# Reading a Nanobody Interface on a DUF2630 Domain Protein

The surface in question is mostly helical. The binder, a nanobody, covers a stretch of the target running from E25 and D26 through Y29, T33 and D43 to A46, I47, R49, A50, E53 and R57, with R36 on a nearby loop. It is a mixed surface: acidic residues and arginines surround a greasy middle with an aromatic ring, Y29. The target is a DUF2630 domain-containing protein from Ancylobacter.

Target sequence: MPKDRTMTDNPNLTDLLSELEAALEDHSYALHTARRPSLTLEDRLAIVRASRETWQRLVVARRALDEAVGVVC

Starting binder sequence: DVQLQASGGGSVQAGGSLRLSCVASQNISDFSILGWYRQVPGSQRERVALIVGSVGRYAGSVEGRFTISRDNAKNSIYLQMNNLKPEDSAVYYCRAANTGPYWGQGTQVTVSS

Co-folded model of the target and the binder:
């Protein structure tokens, strides 16, 4: 059951935007490290994992914000 | 629950060095991004250095002076801070992240001119 769907019960929008910004920063960092021209296989795998995990965090943050403002996609 | 314990802060004269340590309660190989942030009262917490695998990246203001490293066997990350300046004074926080972030408690660094 989706609790707290009223505007008065939603999480603080400032906190949700801050989480989205933090998730975006982490994802951007992961992608930027992938641009080094001489990465070992181990570093390439670590970067791929970082990219996937930061993308997951970004998706969750985006969805939480959408739900708080009443946007259903 | 992930716990991070930061230590190694203190007071030092400009030009000096400090080494910060951060010990995690679980294998640091479980986290895709490890790093150090710092904060001065009244300001936003800022990124100092991050590491993915063996690849470190640094804020421009600390490039060439600070080195981030990791020791998976000791579940630890480190920040070697050389040629410290008064503007490096801040509370330093370690951070470990996978799908969500975990923060350590801060350790104070004070650099006197």
């Amino acid at each position: 059951m989706p609790k707290d769907r009223t505007m008065t019960d939603n999480p603080n929008l400032t906190d949700l935007l801050s989480e989205l910004e933090a998730a975006l920063e982490d994802h951007s960092y992961a992608l930027h490290t992938a641009r080094r021209p001489s990465l070992t296989l181990e570093d390439r795998l670590a970067i791929v994992r970082a990219s996937r995990e930061t993308w997951q965090r970004l998706v969750v943050a985006r969805r939480a914000l959408d739900e708080a403002v009443g946007v259903v996609c | 629950d992930v716990q991070l314990q930061a230590s190694g802060g203190g007071s030092v004269q400009a030009g000096g060095s400090l080494r910060l340590s951060c010990v995690a309660s679980q294998n640091i190989s479980d986290f895709s991004i490890l790093g150090w942030y710092r904060q001065v009262p009244g300001s936003q917490r800022e990124r100092v250095a991050l590491i993915v695998g063996s690849v470190g990246r640094y804020a421009g203001s600390v490039e060439g002076r600070f080195t981030i490293s990791r020791d998976n066997a000791k579940n630890s990350i480190y920040l070697q801070m050389n040629n410290l300046k008064p503007e490096d004074s801040a509370v330093y926080y370690c951070r470990a992240a996978n799908t969500g972030p975990y923060w350590g408690q801060g350790t104070q660094v004070t650099v006197s001119s």

Binder residues are numbered straight along the chain shown, not by an antibody scheme. Both chains have an R57, so each mention says whose it is.

In the starting model, CDR1 lies near R49, A50 and E53, CDR2 covers Y29, T33, R36 and D43, and CDR3 reaches D26, E53 and the target's R57. Framework residue R47 forms a salt bridge with E25.

All the structures and outcomes here are computed: a structure prediction model scores each interface, and no experiment has tested any of them.

Each mutant is compared with the parent, the best design so far. Try to answer each question before reading on.

## 1. S54->N

I'd welcome your opinion on whether S54->N, a change in CDR2, pushes the affinity of the binder up or down.

Prediction: Down. In the parent, S54 makes two hydrogen bonds to the target's D43, one through its backbone and one through its side chain. The model does not place the mutant reliably, so its new contacts can't be read. Asparagine is also polar but larger, and the extra size may disturb a snug fit. The parent stays.

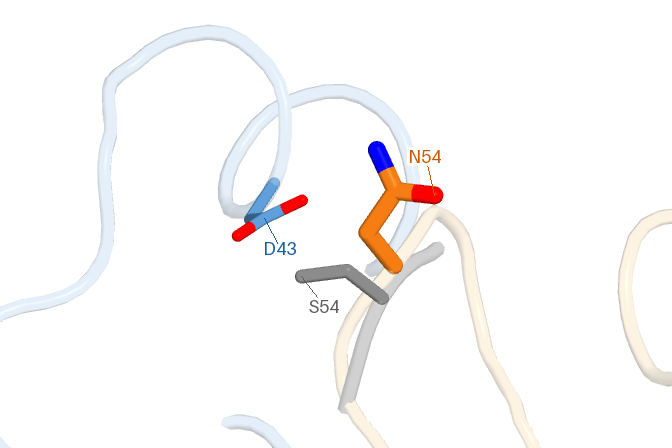
Close-up of S54->N beside the target's D43, with the old side chain in gray, the new one in orange and the target's residues in blue. These views use one predicted model apiece and draw its polar contacts as dashes; some don't hold up in repeat predictions, and the text doesn't count them.

## 2. L50->I with G53->N

Does the pair L50->I and G53->N, both in CDR2, compromise recognition of the target?

Prediction: Yes, recognition is compromised. The parent's L50 lies against Y29 and hydrogen-bonds to it through its backbone, while G53 only grazes D43 and A46. The mutant's pose is too uncertain to show what replaces these contacts. The changes come together, so neither can be blamed alone. The parent stays.

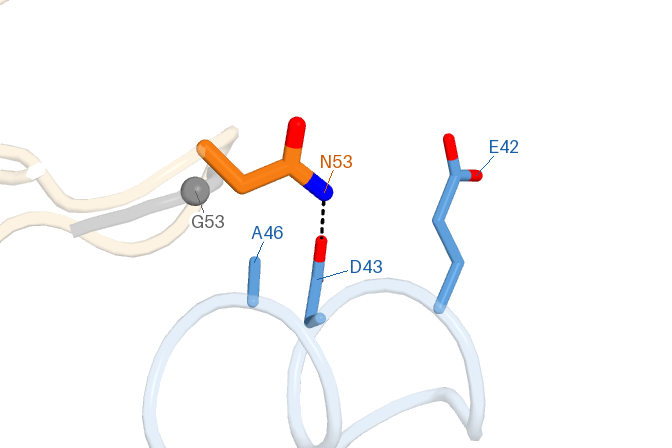
Close-up of G53->N, with the target's E42, D43 and A46.

## 3. P101->R

Should I expect P101->R, in CDR3, to leave binding to the target intact, or change it?

Prediction: Change it, for the better. P101 touches only the target's R57. The new R101 still touches it, but also reaches A22 and forms a salt bridge with E19. That new pairing of opposite charges probably outweighs the cost of placing arginine near arginine. In CDR1, S32 also gains contact with R49, and I33 with A50. This mutant becomes the parent.

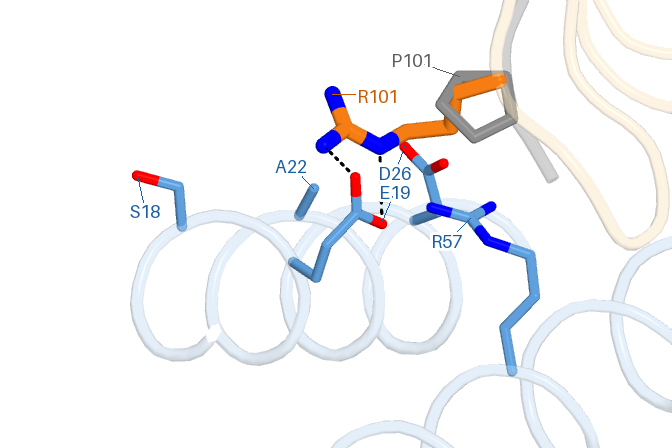
Close-up of P101->R, with the target's S18, E19, A22, D26 and R57.

## 4. S32->P

I'd welcome your opinion on whether S32->P, in CDR1, pushes the affinity of the binder up or down.

Prediction: Down. S32 sits against R49 and A50 and hydrogen-bonds to E53. P32 still touches all three residues, but the hydrogen bond is gone. Proline's side chain has no polar group to offer the acidic E53, which likely explains the loss. The parent stays.

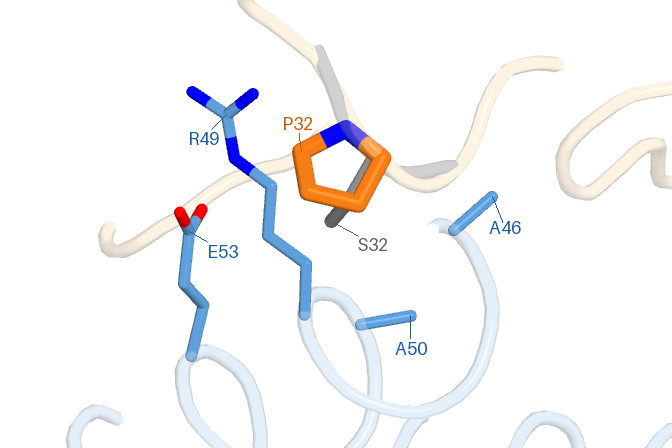
Close-up of S32->P, with the target's A46, R49, A50 and E53.

## 5. S32->I

Does S32->I, at the same CDR1 position, compromise recognition of the target?

Prediction: Yes, recognition is compromised, and badly. The parent's contacts are those just described: R49, A50 and a hydrogen bond to E53. With isoleucine the model no longer settles on a trustworthy pose. A bulky, greasy side chain can't replace serine's hydrogen bond, and it probably sits poorly beside charged R49 and E53. The parent stays.

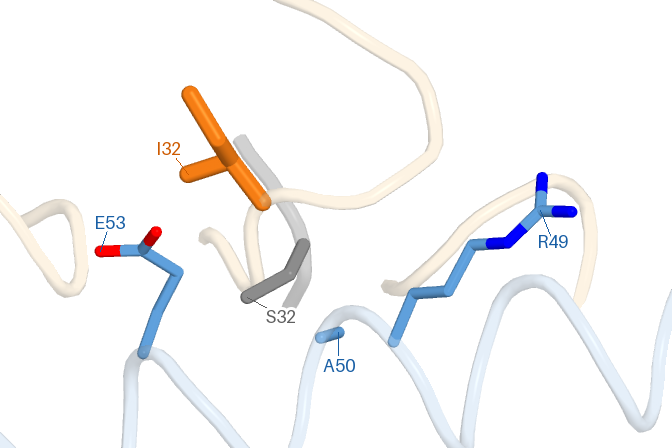
Close-up of S32->I, with the target's R49, A50 and E53.

## 6. S32->D with R95->K and G100->P

Should I expect S32->D in CDR1, together with R95->K and G100->P in CDR3, to leave binding to the target intact, or change it?

Prediction: Change it, much for the worse. Besides the S32 contacts, the parent has a salt bridge from R95 to D26, while G100 lightly touches the target's R57. None of the replacements can be placed with confidence. One plausible factor is that D32 brings a negative charge towards E53, which is also negative, but the three changes can't be separated. The parent stays.

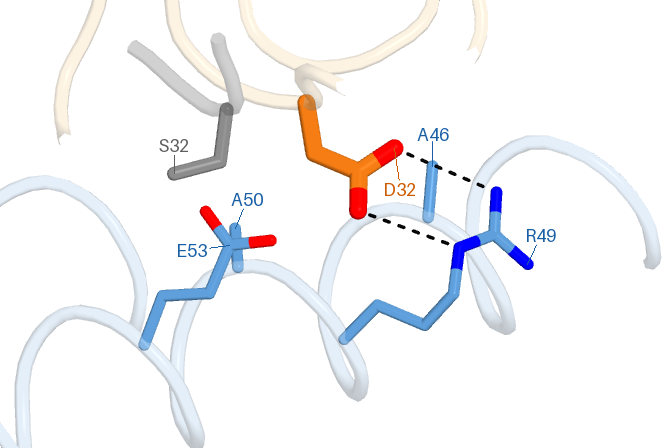
Close-up of S32->D, with the target's A46, R49, A50 and E53.

## 7. S32->Q with R95->N and G100->Y

I'd welcome your opinion on whether S32->Q, R95->N and G100->Y, made together at the same three positions, push the affinity of the binder up or down.

Prediction: Down, and a long way. Again the mutant's contacts are too uncertain to read. Asparagine is uncharged, so N95 can't keep the parent's salt bridge with D26, and that likely contributes. How much Q32 and Y100 add to the damage remains unknown. The parent stays.

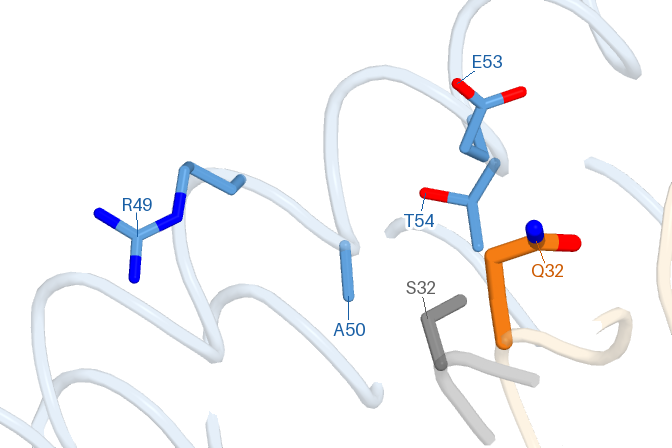
Close-up of S32->Q, with the target's R49, A50, E53 and T54.

## 8. V55->Y

Does V55->Y, in CDR2, compromise recognition of the target?

Prediction: Yes, recognition is compromised. V55 nestles against T33, R36 and D43. Y55 keeps all three, adds L39 and gains a backbone hydrogen bond to Y29, while the binder's R57 loses its contact with T33. On contacts alone this looks like a gain, so they don't explain the result. Tyrosine's bulk may carry a cost that the contacts don't show. The parent stays.

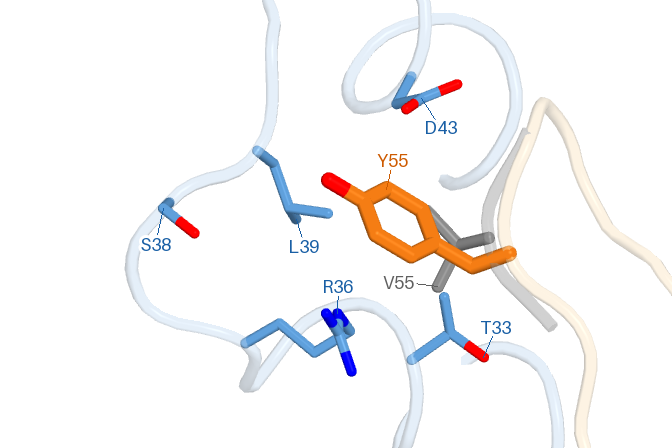
Close-up of V55->Y, with the target's T33, R36, S38, L39 and D43.

## 9. F31->H with S54->D

Should I expect F31->H in CDR1, together with S54->D in CDR2, to leave binding to the target intact, or change it?

Prediction: Change it, much for the worse. F31 makes only slight contact with R49, whereas S54 holds D43 with two hydrogen bonds. The mutant has no dependable pose. D54 would put a negative charge next to the negative D43, a likely source of repulsion, though the share owed to H31 is unknown. The parent stays.

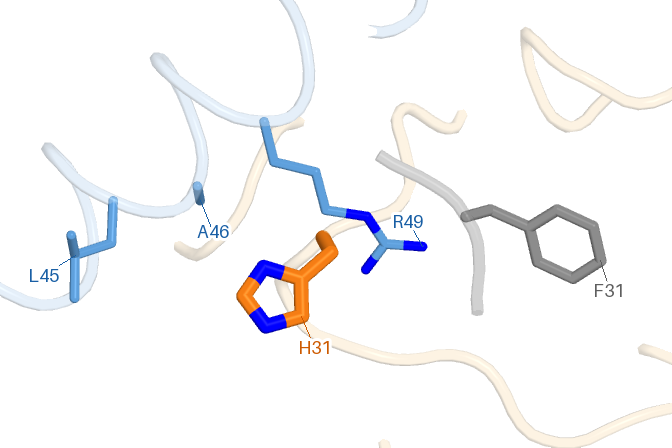
Close-up of F31->H, laid onto the earlier design's pose, with the target's L45, A46 and R49.

## 10. S54->D with R101->G

I'd welcome your opinion on whether S54->D in CDR2, combined with R101->G in CDR3, pushes the affinity of the binder up or down.

Prediction: Down, by a large margin. The parent's R101 forms the salt bridge with E19 and touches A22 and the target's R57. Glycine has no side chain to do any of that, and D54 again sets like charges side by side at D43. Both probably hurt, but the model gives no reliable pose and the two effects can't be told apart. The parent stays.

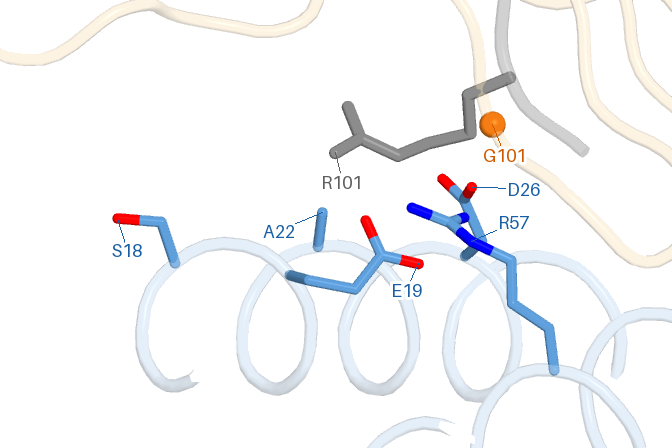
Close-up of R101->G, with the target's S18, E19, A22, D26 and R57.

## 11. G56->Q

Does G56->Q, in CDR2, compromise recognition of the target?

Prediction: Yes, recognition is compromised. G56 just brushes Y29 and R36, and Q56 keeps only the light touch on R36. Nearby, V52 gains A30 and T33, and V55 gains L39. In CDR1, however, S29 and D30 lose their backbone hydrogen bonds to R49, and S32 loses its contact there. The larger side chain may shift the binder enough to trade those bonds for weaker contacts. The parent stays.

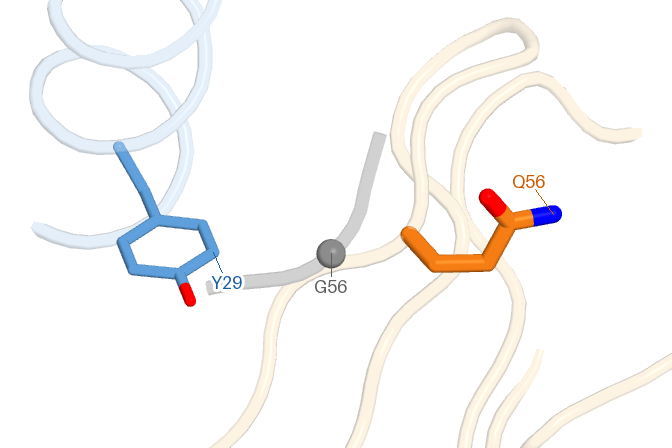
Close-up of G56->Q, with the target's Y29.

## 12. V52->I with S54->T

Should I expect V52->I and S54->T, both in CDR2, to leave binding to the target intact, or change it?

Prediction: Change it, for the better. V52 lies against Y29, A46, I47 and A50; I52 keeps these and adds A30. T54 preserves both hydrogen bonds to D43, one from its backbone and one from its side chain. A slightly larger greasy side chain suits this mostly nonpolar patch, which may explain the gain, though the pair is untested apart. This mutant becomes the parent.

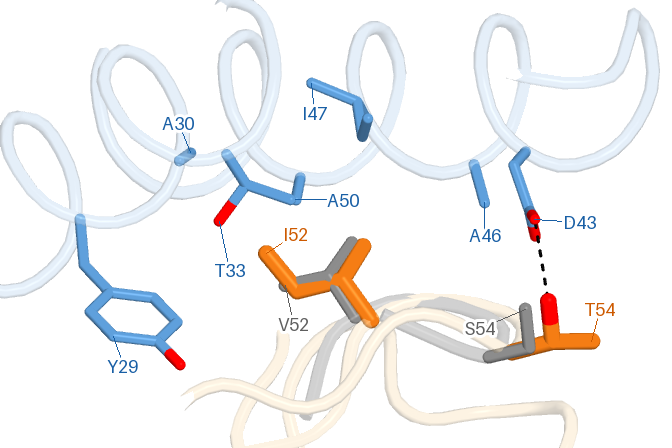
Close-up of V52->I and S54->T, with the target's Y29, A30, T33, D43, A46, I47 and A50.

## 13. I33->D with G56->S

I'd welcome your opinion on whether I33->D in CDR1, combined with G56->S in CDR2, pushes the affinity of the binder up or down.

Prediction: Down, and steeply. I33 sits against D26 and A50, and G56 lightly touches Y29. The mutant's pose can't be trusted. D33 would swap a greasy side chain for a negative charge close to the negative D26, a probable cause of trouble, but the part played by S56 is not isolated. The parent stays.

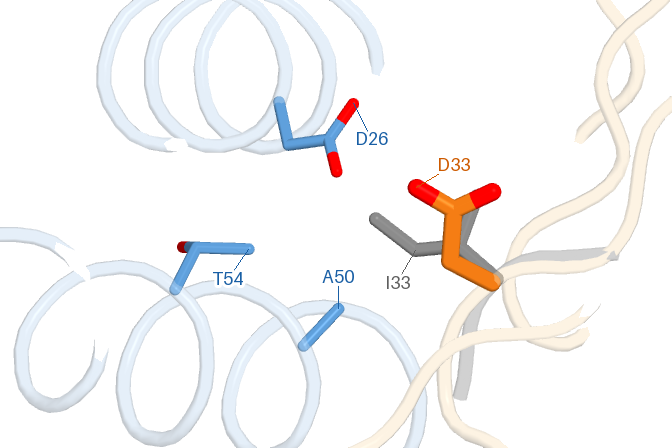
Close-up of I33->D, laid onto the earlier design's pose, with the target's D26, A50 and T54.

## 14. V55->I with R57->H and G100->R

Does the trio V55->I and R57->H in CDR2, plus G100->R in CDR3, compromise recognition of the target?

Prediction: No, recognition improves. I55 keeps V55's contacts with T33, R36 and D43. The binder's R57 met Y29, partly through a backbone hydrogen bond; H57 gives up that bond but still touches Y29, and gains both contact and a hydrogen bond with T33. R100, like G100, only skims the target's R57. Elsewhere, R47 gains a hydrogen bond to Y29, L50 loses its backbone one, and I52 loses A50. The new T33 bond may help, but the credit can't be divided. This mutant becomes the parent.

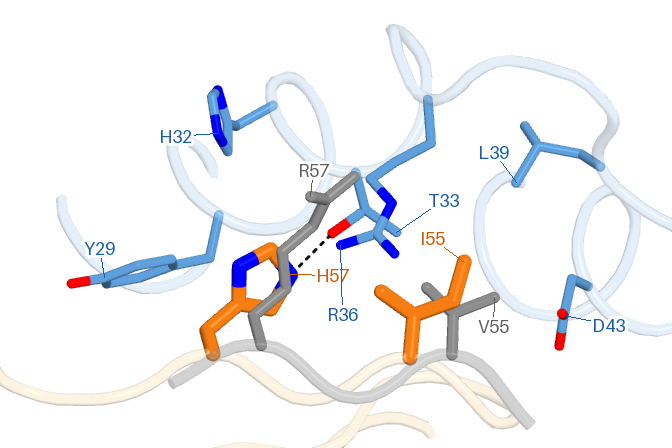
Close-up of V55->I and R57->H, with the target's Y29, H32, T33, R36, L39 and D43.

## 15. I55->P

Should I expect I55->P, in CDR2, to leave binding to the target intact, or change it?

Prediction: Change it, for the worse. I55 touches T33, R36 and D43, while P55 keeps only R36. T54 also loses some of its contact with D43. I52 regains A50, and G56 gains a backbone hydrogen bond to R36, but these apparently don't compensate for the lost greasy contact. The parent stays.

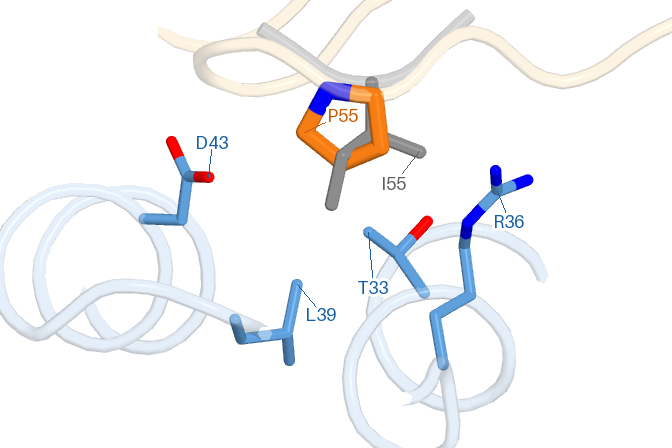
Close-up of I55->P, with the target's T33, R36, L39 and D43.

## 16. S29->T

I'd welcome your opinion on whether S29->T, in CDR1, pushes the affinity of the binder up or down.

Prediction: Neither direction, it seems. S29 meets the target through a backbone hydrogen bond to R49, and T29 keeps it. Since the bond comes from the backbone, a modest change of side chain plausibly matters little. The parent stays.

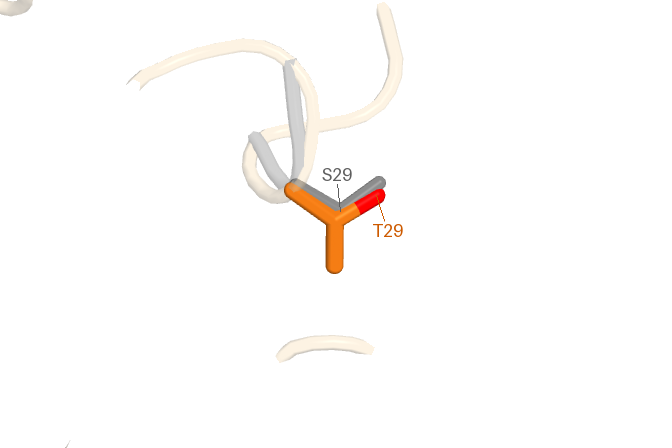
Close-up of S29->T, with no target residue close enough to be drawn.

## The best design

The best design is the parent from question 14. It differs from the start by V52->I, S54->T, V55->I, R57->H, G100->R and P101->R, and is predicted to be far better than the start.

Final binder sequence: DVQLQASGGGSVQAGGSLRLSCVASQNISDFSILGWYRQVPGSQRERVALIIGTIGHYAGSVEGRFTISRDNAKNSIYLQMNNLKPEDSAVYYCRAANTRRYWGQGTQVTVSS

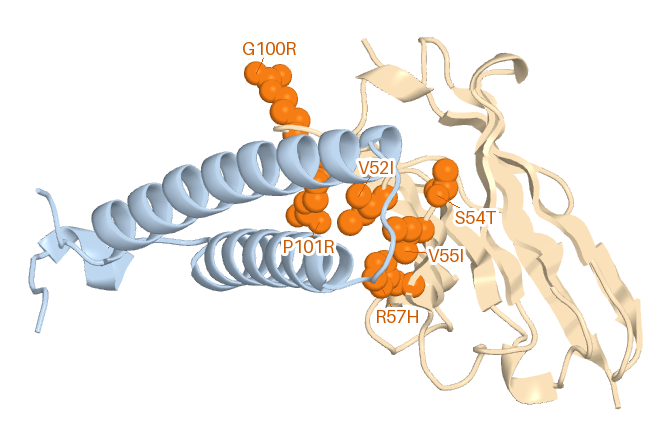
The whole final complex, with the target in pale blue, the binder in pale orange, and the side chains that differ from the start as orange spheres.

## What this target wants from a binder

The predictions favor matching charge at the edges and greasy side chains in the middle. In CDR3, an arginine at 101 pairs with E19, the clearest single gain. R95 pairs with D26, and both attempts to replace it do very badly, though always alongside other changes.

In CDR1, position 32 favors a small polar serine that hydrogen-bonds to E53; proline and isoleucine each do worse on their own. Position 33 appears to want a greasy residue near D26 and A50, though aspartate was tried there only in a pair. Position 29 tolerates serine or threonine.

In CDR2, isoleucine at 52 suits the patch around Y29, A30 and I47, and a small hydroxyl residue at 54 suits D43. Those two improved together, so their shares are unknown. Asparagine at 54 does worse alone, and aspartate appears only in poor combinations. Position 55 favors a compact, branched greasy residue over tyrosine or proline. Histidine at 57 is promising but unproven by itself, and glycine at 56 is better left alone than swapped for glutamine.

Above all, avoid placing negative charge beside D26, D43 or E53, and avoid bulk where the fit is already close.